Minibinder variants against Brumimicrobium shikimate kinase

The site on Brumimicrobium shikimate kinase poses a problem of mixed charge. Arginines and lysines lie near a stretch rich in aspartate and glutamate, and little of the surface is plainly hydrophobic. Water already solvates these groups well, so a binder must repay the cost of covering them, whether by pairing their charges or by fitting against the carbon-rich parts of their side chains.

Target sequence: MQNNRIFLIGFMGVGKTSIGKRLANKLNIPFVDLDQEIEKKFKISINEFFSKYGELSFRKEETKMLLDTIHEFQNAIISVGGGLPCFNQNMKTMNNNGVTCYLHRPPKELFHRLVNSKSERPLLKDLNDDQLLEFIENKVEEREAFYNQAKIVFNRDEQELDSMIKVLKPLI

The binder has 67 residues and faces the site with two helices.

Starting sequence: SMTLPERIEQAGFDAIDALEREAKELRQIVRAAPPGAGALRRALEARIDSLYGQVDELEDAVDEFQQ

Modelled complex:
């Protein structure tokens, strides 16, 4: 099996991009951020894409980009958007083509991280603290059945670079 | 050779790595410690939590720099 793709899955605010770049550098393989690739392809932000074309169109393009990335890269750290695992059997696709890693944090920890940066996130900036926590709790509950289909779950204390490498390096 | 922006990003990653290593080392010591190290154990656990908070802040700063 010559499959060295590692998919990083998790809610917004878990640090997938930073963790992903650090992993890729240490493992000496490419890093791909699927949301950034979609934004490059269409030359608009994810939020603009939703506003212009709607969620159904976004999920279609998101799955297409996932498949294109799998075809293009035999070896990579691939960060995916928080909603991607929940649509179009994308979890099955990723599990058939690499190692899926759920970067888990409890909703309360996600809240504490996102409350300090919500002004930089258009969908969150108008939510008060109670609304933000409820939004996170509801979305995590909705998505967790998909996230828990990942081959590996990393809790916060397991998300250090050296700890993740110890788990991942034997699998690639 | 790396550009200045690439060196700044890498310095951020290196700082995160160092904080994570300290947190991991402290956790290993705390988990191996015998019962009865109450006040010291609590102080070390608080330090570990603080290190994770600093990691989160640096990750956010690096993400913002990359935009």
């Amino acid at each position: 099996m010559q499959n060295n793709r590692i998919f990083l899955i998790g809610f917004m605010g878990v640090g997938k991009t930073s963790i992903g770049k650090r992993l890729a550098n240490k493992l000496n393989i490419p890093f791909v951020d699927l949301d950034q690739e979609i934004e490059k392809k269409f030359k608009i932000s994810i939020n603009e894409f939703f506003s212009k074309y709607g969620e159904l169109s976004f999920r279609k393009e998101e799955t297409k980009m996932l498949l294109d990335t799998i075809h293009e890269f035999q070896n990579a750290i691939i960060s995916v958007g928080g909603g991607l695992p929940c649509f179009n059997q994308n979890m099955k696709t990723m599990n058939n083509n690499g190692v899926t890693c759920y970067l888990h944090r409890p909703p309360k920890e996600l809240f504490h991280r996102l409350v300090n940066s919500k002004s930089e996130r258009p969908l969150l900036k108008d939510l008060n603290d109670d609304q933000l926590l409820e939004f996170i709790e509801n979305k995590v509950e909705e998505r967790e059945a998909f996230y828990n289909q990942a081959k590996i779950v990393f809790n916060r204390d397991e998300q250090e670079l050296d700890s993740m490498i110890k788990v991942l390096k034997p699998l690639i | 050779s790396m550009t200045l922006p690439e060196r700044i990003e890498q310095a951020g990653f290196d700082a995160i790595d160092a904080l994570e290593r300290e947190a991991k080392e402290l956790r290993q010591i705390v988990r191996a410690a015998p019962p009865g190290a109450g006040a010291l154990r609590r102080a070390l656990e608080a330090r570990i939590d603080s290190l994770y908070g600093q990691v989160d802040e640096l990750e956010d700063a690096v993400d913002e720099f990359q935009q």

All structures and outcomes described here are predicted by computation, and none is measured experimentally. Each trial mutates the reference, meaning the best design so far, and is compared with it.

Trial 1. Y52W, in helix 2, ranks better than the starting design and becomes the reference. Binder Tyr52 lies against target Arg156 and Asp157, with a backbone hydrogen bond to Arg156 and a hydrogen bond to target Glu160. Trp52 gives up the bond to Glu160 and keeps the rest. Nearby, binder Arg27 moves its salt bridge from Glu160 to Asp157, while binder Lys24 pairs with Glu160 and hydrogen-bonds to target Ser163. The gain may come from the broader indole ring covering this patch more fully, from the rearranged charge pairs, or from both.

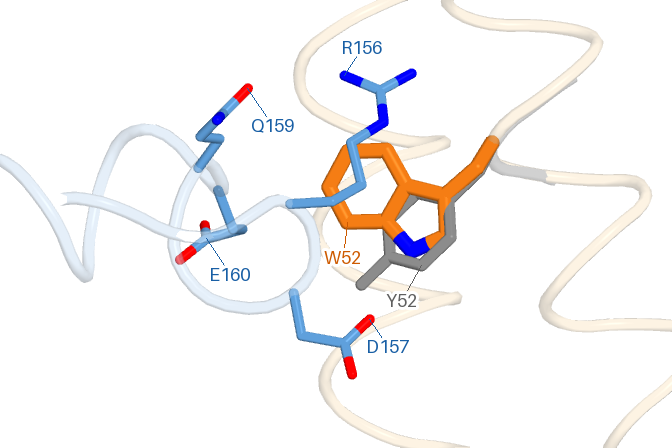
Y52W beside target Arg156, Asp157, Gln159 and Glu160, with the old side chain in gray, the new one in orange and the target residues in blue. The close-ups each come from a single predicted structure, whose polar contacts are dashed; only those that persist from model to model count as bonds in the text.

Trial 2. D17G+E59I, with one mutation in each helix, underperforms the reference in silico and is dropped. Binder Asp17 forms a salt bridge with target Arg22, which Gly17 only grazes. Binder Glu59 rests against target Ser18 and Arg113 and pairs with the latter's charge, whereas Ile59 retains only the contact with Ser18. Target Arg156 also loses its bonds to binder Trp52 and Asp56 and pairs with binder Asp49 instead. Taking carboxylates away from arginines is a plausible cost, as is glycine's poor helix propensity, but the two mutations cannot be judged separately.

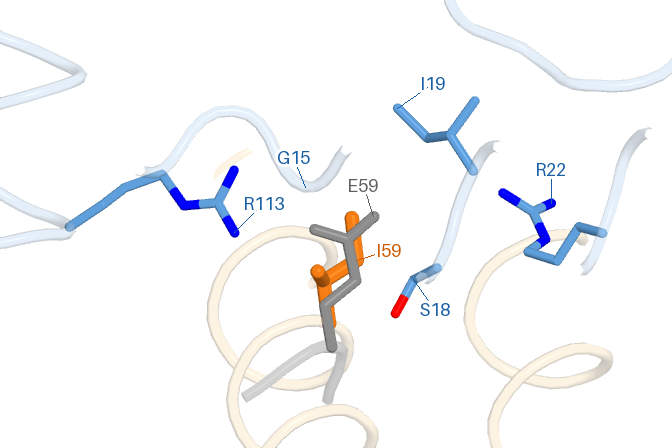
E59I with target Gly15, Ser18, Ile19, Arg22 and Arg113.

Trial 3. K24Y, in helix 1, ranks about level with the reference, so Lys24 stays. The binder lysine pairs with target Glu160 and hydrogen-bonds to Ser163, but it also sits near the like charge of target Lys166. Tyr24 instead lays its neutral side chain against Glu160 and Ser163, and binder Trp52 gains a hydrogen bond to target Asp157. Added surface contact and relief from repulsion may roughly offset the lost salt bridge.

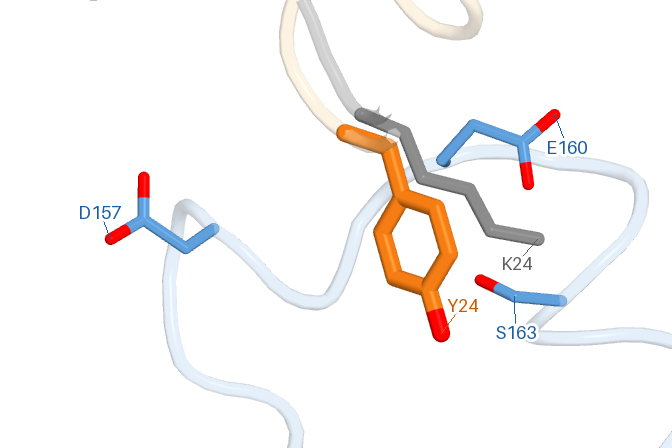
K24Y near target Asp157, Glu160 and Ser163.

Trial 4. With E20A in helix 1, the design outperforms the reference in silico, and the mutation is carried forward alongside Y52W. Binder Glu20 forms a salt bridge with target Arg22, touches Glu160 and hydrogen-bonds to the backbone of Leu161. Ala20 keeps only the contact with Glu160. However, binder Glu59 now engages target Arg22 and Ser18, and binder Trp52 bonds to Asp157, although Lys24 lets go of Ser163. Alanine favors helices and removes a negative charge beside Glu160, which probably helps while Arg22 has other partners. A residue with several polar contacts can still be worth replacing.

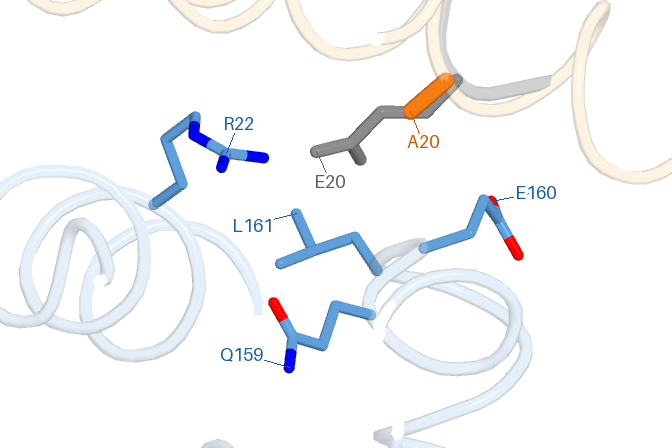
E20A among target Arg22, Gln159, Glu160 and Leu161.

Trial 5. D63F, in helix 2, ranks worse and is not kept. Neither the binder's Asp63 nor its replacement holds a persistent contact with the target, so the contacts do not explain the result. One possibility is that an exposed phenyl ring suits this position less well than a solvated carboxylate.

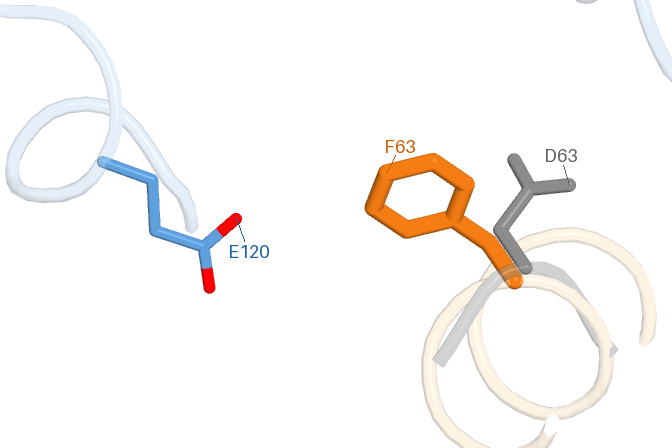
D63F with target Glu120.

Trial 6. R27K, in helix 1, leaves the ranking essentially unchanged, and the reference keeps Arg27. The binder arginine both leans on target Asp157 and forms a salt bridge with it. Lys27 preserves the salt bridge without the close fit. Binder Trp52 loses its hydrogen bond to Asp157, while Lys24 regains one to target Ser163. This suggests that a positive charge near Asp157 matters more than the shape of the group carrying it.

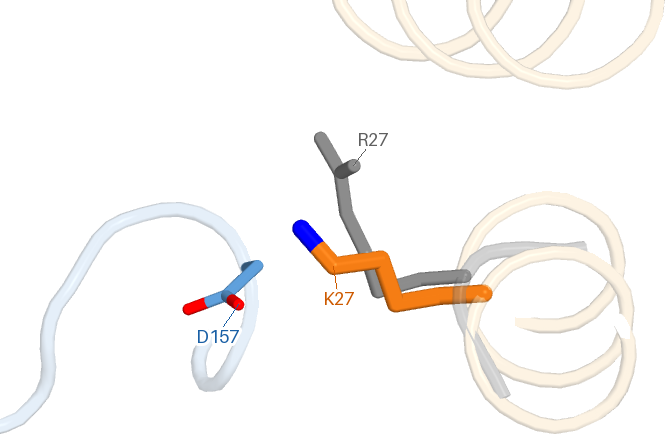
R27K opposite target Asp157.

Trial 7. G12A, also in helix 1, ranks about the same as the reference and is not adopted. Binder position 12 makes no lasting contact with the target as either glycine or alanine. Alanine generally stabilizes a helix relative to glycine, but any such benefit does not show in the ranking.

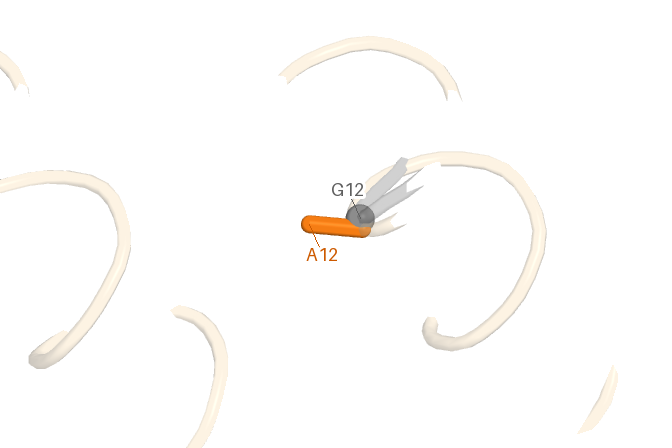
G12A on the binder, with no target residue close enough to be drawn.

Trial 8. The helix 2 mutation D60E underperforms in silico, leaving the reference as it is. Binder Asp60 and Glu60 both form a salt bridge with target Arg113, so the differences lie elsewhere. Binder Trp52 loses its backbone hydrogen bond to target Arg156, Glu59 loses its bond to target Ser18, and Arg27 no longer fits against target Asp157. Accommodating the extra methylene may shift the binder enough to loosen these contacts, even though the charge is conserved.

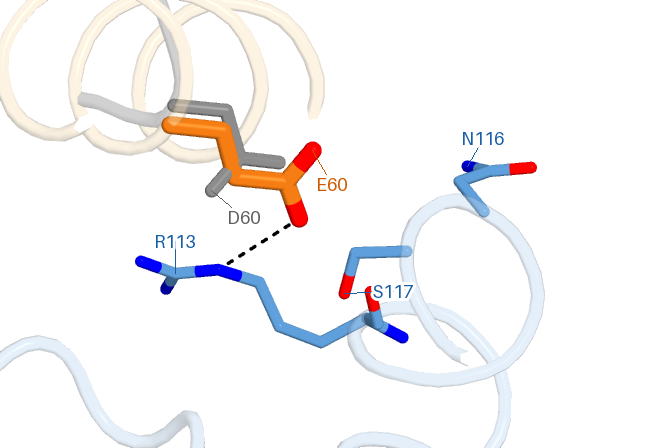
D60E beside target Arg113, Asn116 and Ser117.

Trial 9. F13Y+I16Q, on neighboring turns of helix 1, ranks worse and is set aside. Binder Phe13 lies across target Lys21 and Arg22, and Tyr13 does the same. Gln16 keeps the contact that binder Ile16 makes with Arg22 and adds a hydrogen bond to target Ser18. Meanwhile, binder Glu59 loses its bond to Ser18, its salt bridge with Arg22 and its close fit against Arg113. Glutamine may be competing with Glu59 for the same patch, though a cost from the new tyrosine hydroxyl cannot be excluded.

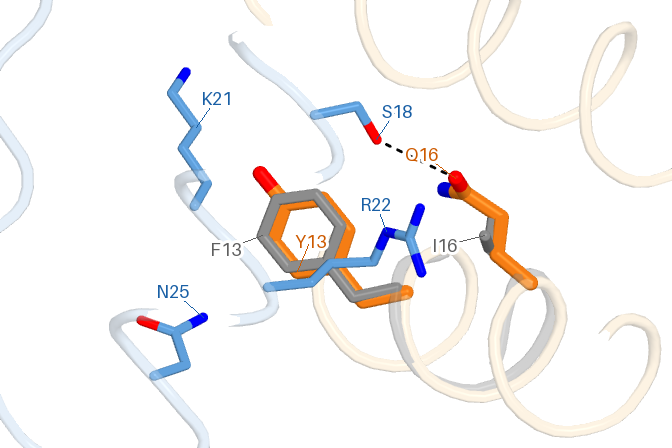
F13Y+I16Q with target Ser18, Lys21, Arg22 and Asn25.

Trial 10. D60A ranks worse than the reference, so helix 2 retains Asp60. Alanine cannot form the aspartate's salt bridge with target Arg113 and finds no stable contact of its own. Binder Arg27, Trp52 and Glu59 lose the same contacts as with D60E, while Lys24 gains a hydrogen bond to target Ser163. Since both a longer acid and a small neutral residue fall behind, the position appears to need aspartate's reach as well as its charge.

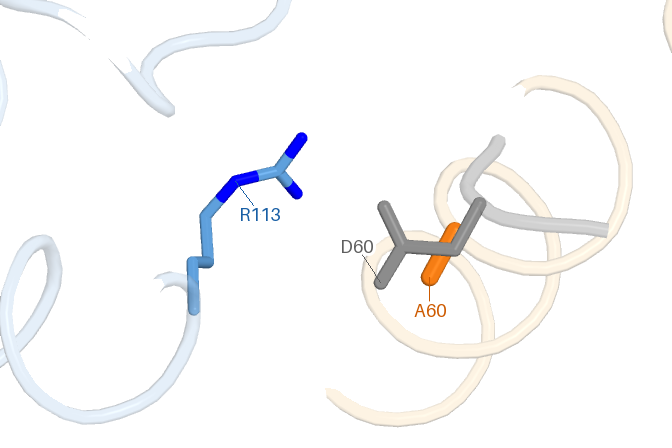
D60A facing target Arg113.

Trial 11. K24R, in helix 1, makes no appreciable difference to the ranking and is not carried forward. Binder Lys24 touches target Glu160 and pairs with its charge. Arg24 lies along Glu160 and Ser163 and hydrogen-bonds to the serine, but lacks the salt bridge. Together with K24Y, this suggests that the salt bridge is replaceable when other contact with the same patch takes its place.

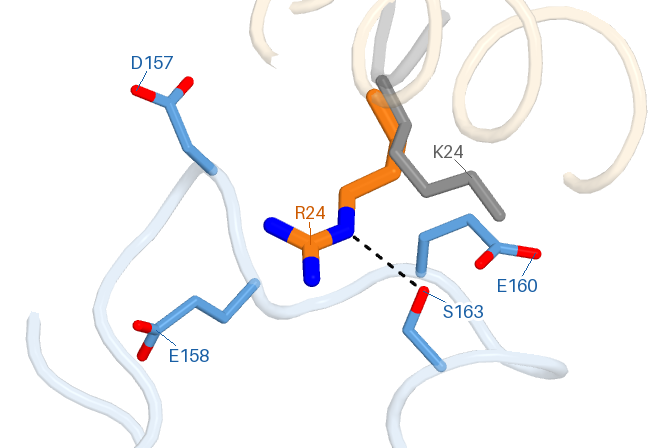
K24R near target Asp157, Glu158, Glu160 and Ser163.

Trial 12. With R27Y in helix 1, the design underperforms in silico, and Arg27 stays. Binder Tyr27 still rests against target Asp157 but cannot make the arginine's salt bridge, and the hydrogen bond from binder Trp52 to Asp157 disappears. R27K loses that same hydrogen bond without penalty, which points to the missing positive charge as the likelier cause.

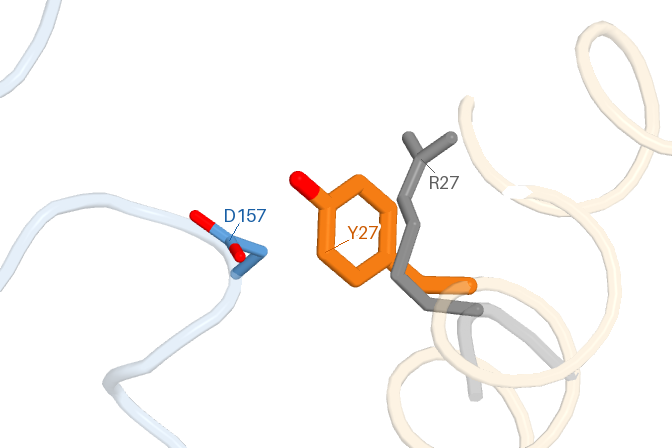
R27Y beside target Asp157.

Trial 13. R21Q, in helix 1, ranks on a par with the reference, which is unchanged. Binder Arg21 forms a salt bridge with target Asp162. Gln21 touches target Glu160 instead, and binder Lys24 recovers its hydrogen bond to target Ser163. Either the charge pair with Asp162 contributes little, as is common for exposed salt bridges, or the new contacts make up for it.

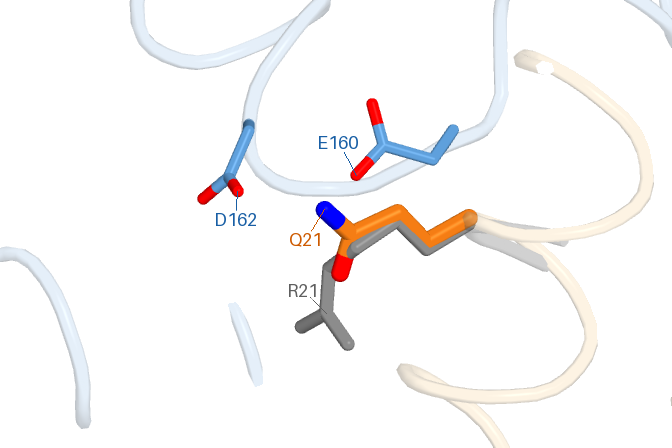
R21Q with target Glu160 and Asp162.

Trial 14. I16Y, in helix 1, ranks far worse and is discarded. Binder Ile16 makes a simple nonpolar contact with target Arg22. Tyr16 stays against Arg22 and adds hydrogen bonds to it and to target Ser18, but binder Glu59 loses its salt bridge with Arg22 and its fit against Arg113. As in trial 9, a longer, polar residue at position 16 gains bonds while Glu59 loses contacts. The bulky ring plausibly crowds a region that both binder helices share.

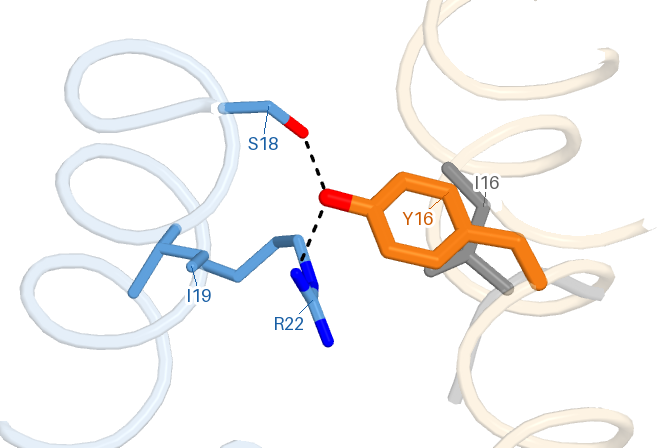
I16Y among target Ser18, Ile19 and Arg22.

Trial 15. F13Q+D56W, spanning both helices, underperforms in silico by a wide margin and is not kept. Binder Gln13 touches target Arg22 but loses the contact that Phe13 has with Lys21. Binder Asp56 forms salt bridges with target Arg105, Arg113 and Arg156, whereas Trp56 merely lies against Arg105, Glu109 and Arg113. Among other shifts, binder Trp52 loses its backbone bond to Arg156, which now pairs with binder Asp49 and lies near the like charge of binder Arg27. Removing the acid from an arginine cluster is a likely cost, but its share cannot be separated from that of F13Q.

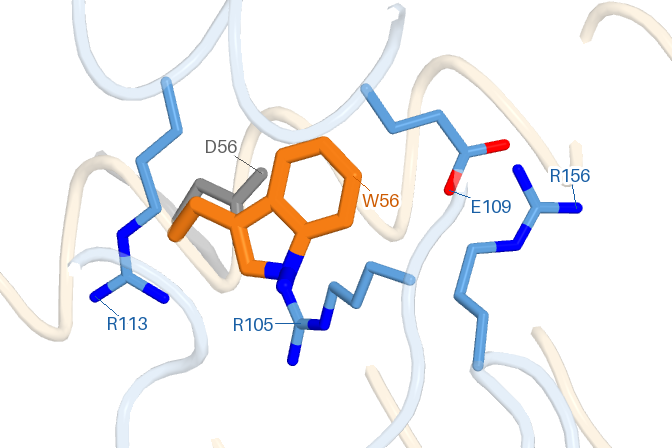
D56W with target Arg105, Glu109, Arg113 and Arg156.

Trial 16. K24Y+Q66N, in helix 1 and at the end of helix 2, ranks better and becomes the reference. Binder Tyr24 trades the lysine's salt bridge with target Glu160 for contact across Glu160 and Ser163. Binder Gln66 hydrogen-bonds to target Lys21, which the shorter Asn66 scarcely reaches. These contacts do not readily explain the gain. K24Y alone is neutral in trial 3, but that design still has Glu20, and Q66N is never tried alone, so neither mutation can take the credit.

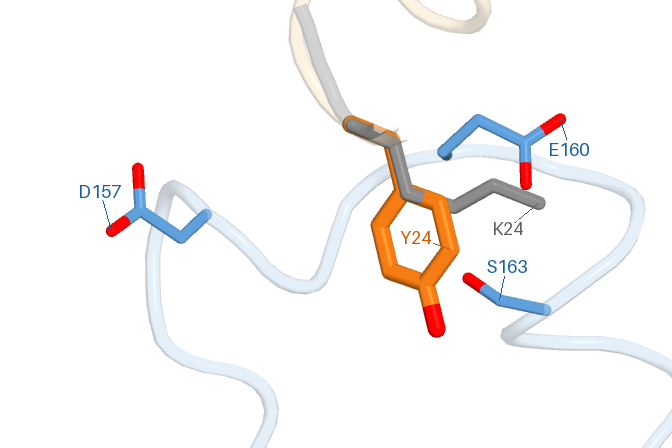
K24Y, made together with Q66N, beside target Asp157, Glu160 and Ser163.

The best design overall is that of trial 16, carrying E20A+K24Y+Y52W+Q66N. It ranks far better than the starting design, and its interface is predicted with confidence.

Final sequence: SMTLPERIEQAGFDAIDALAREAYELRQIVRAAPPGAGALRRALEARIDSLWGQVDELEDAVDEFNQ

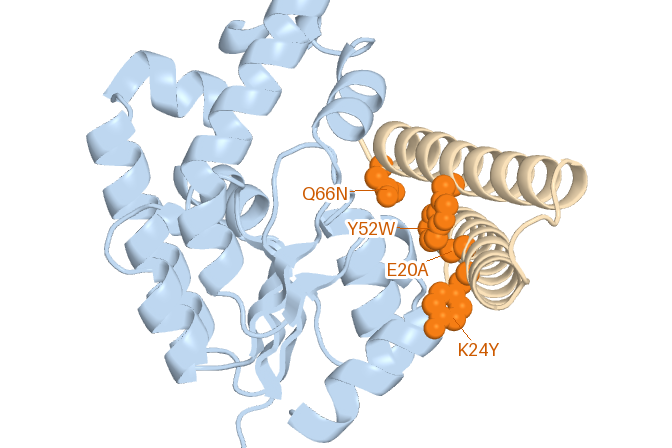
The whole final complex, with the target in pale blue, the binder in pale orange and the side chains that differ from the start as orange spheres.

Against this target, the predictions favor a binder that presents acids to the arginines. Binder Asp56 sits among target Arg105, Arg113 and Arg156, while binder Asp17 and Glu59 serve Arg22, with Glu59 also reaching Ser18 and Arg113. Support for these residues comes from paired mutations. The evidence is more direct at binder position 60, where aspartate facing Arg113 is preferred over both glutamate and alanine.

Along the target's acidic stretch, the predictions favor tryptophan at binder position 52 against Arg156 and Asp157, arginine or lysine at 27 to pair with Asp157, and alanine over glutamate at 20 beside Glu160. Binder positions 12, 21 and 24 tolerate the replacements tried, and the top design combines Tyr24 with Asn66. It also keeps nonpolar Phe13 and Ile16 over the patch formed by target Lys21 and Arg22. The changes to avoid, by these predictions, are removing the acids at 17, 56, 59 and 60, losing the charge at 27, placing a large polar side chain at 16, and putting phenylalanine at 63.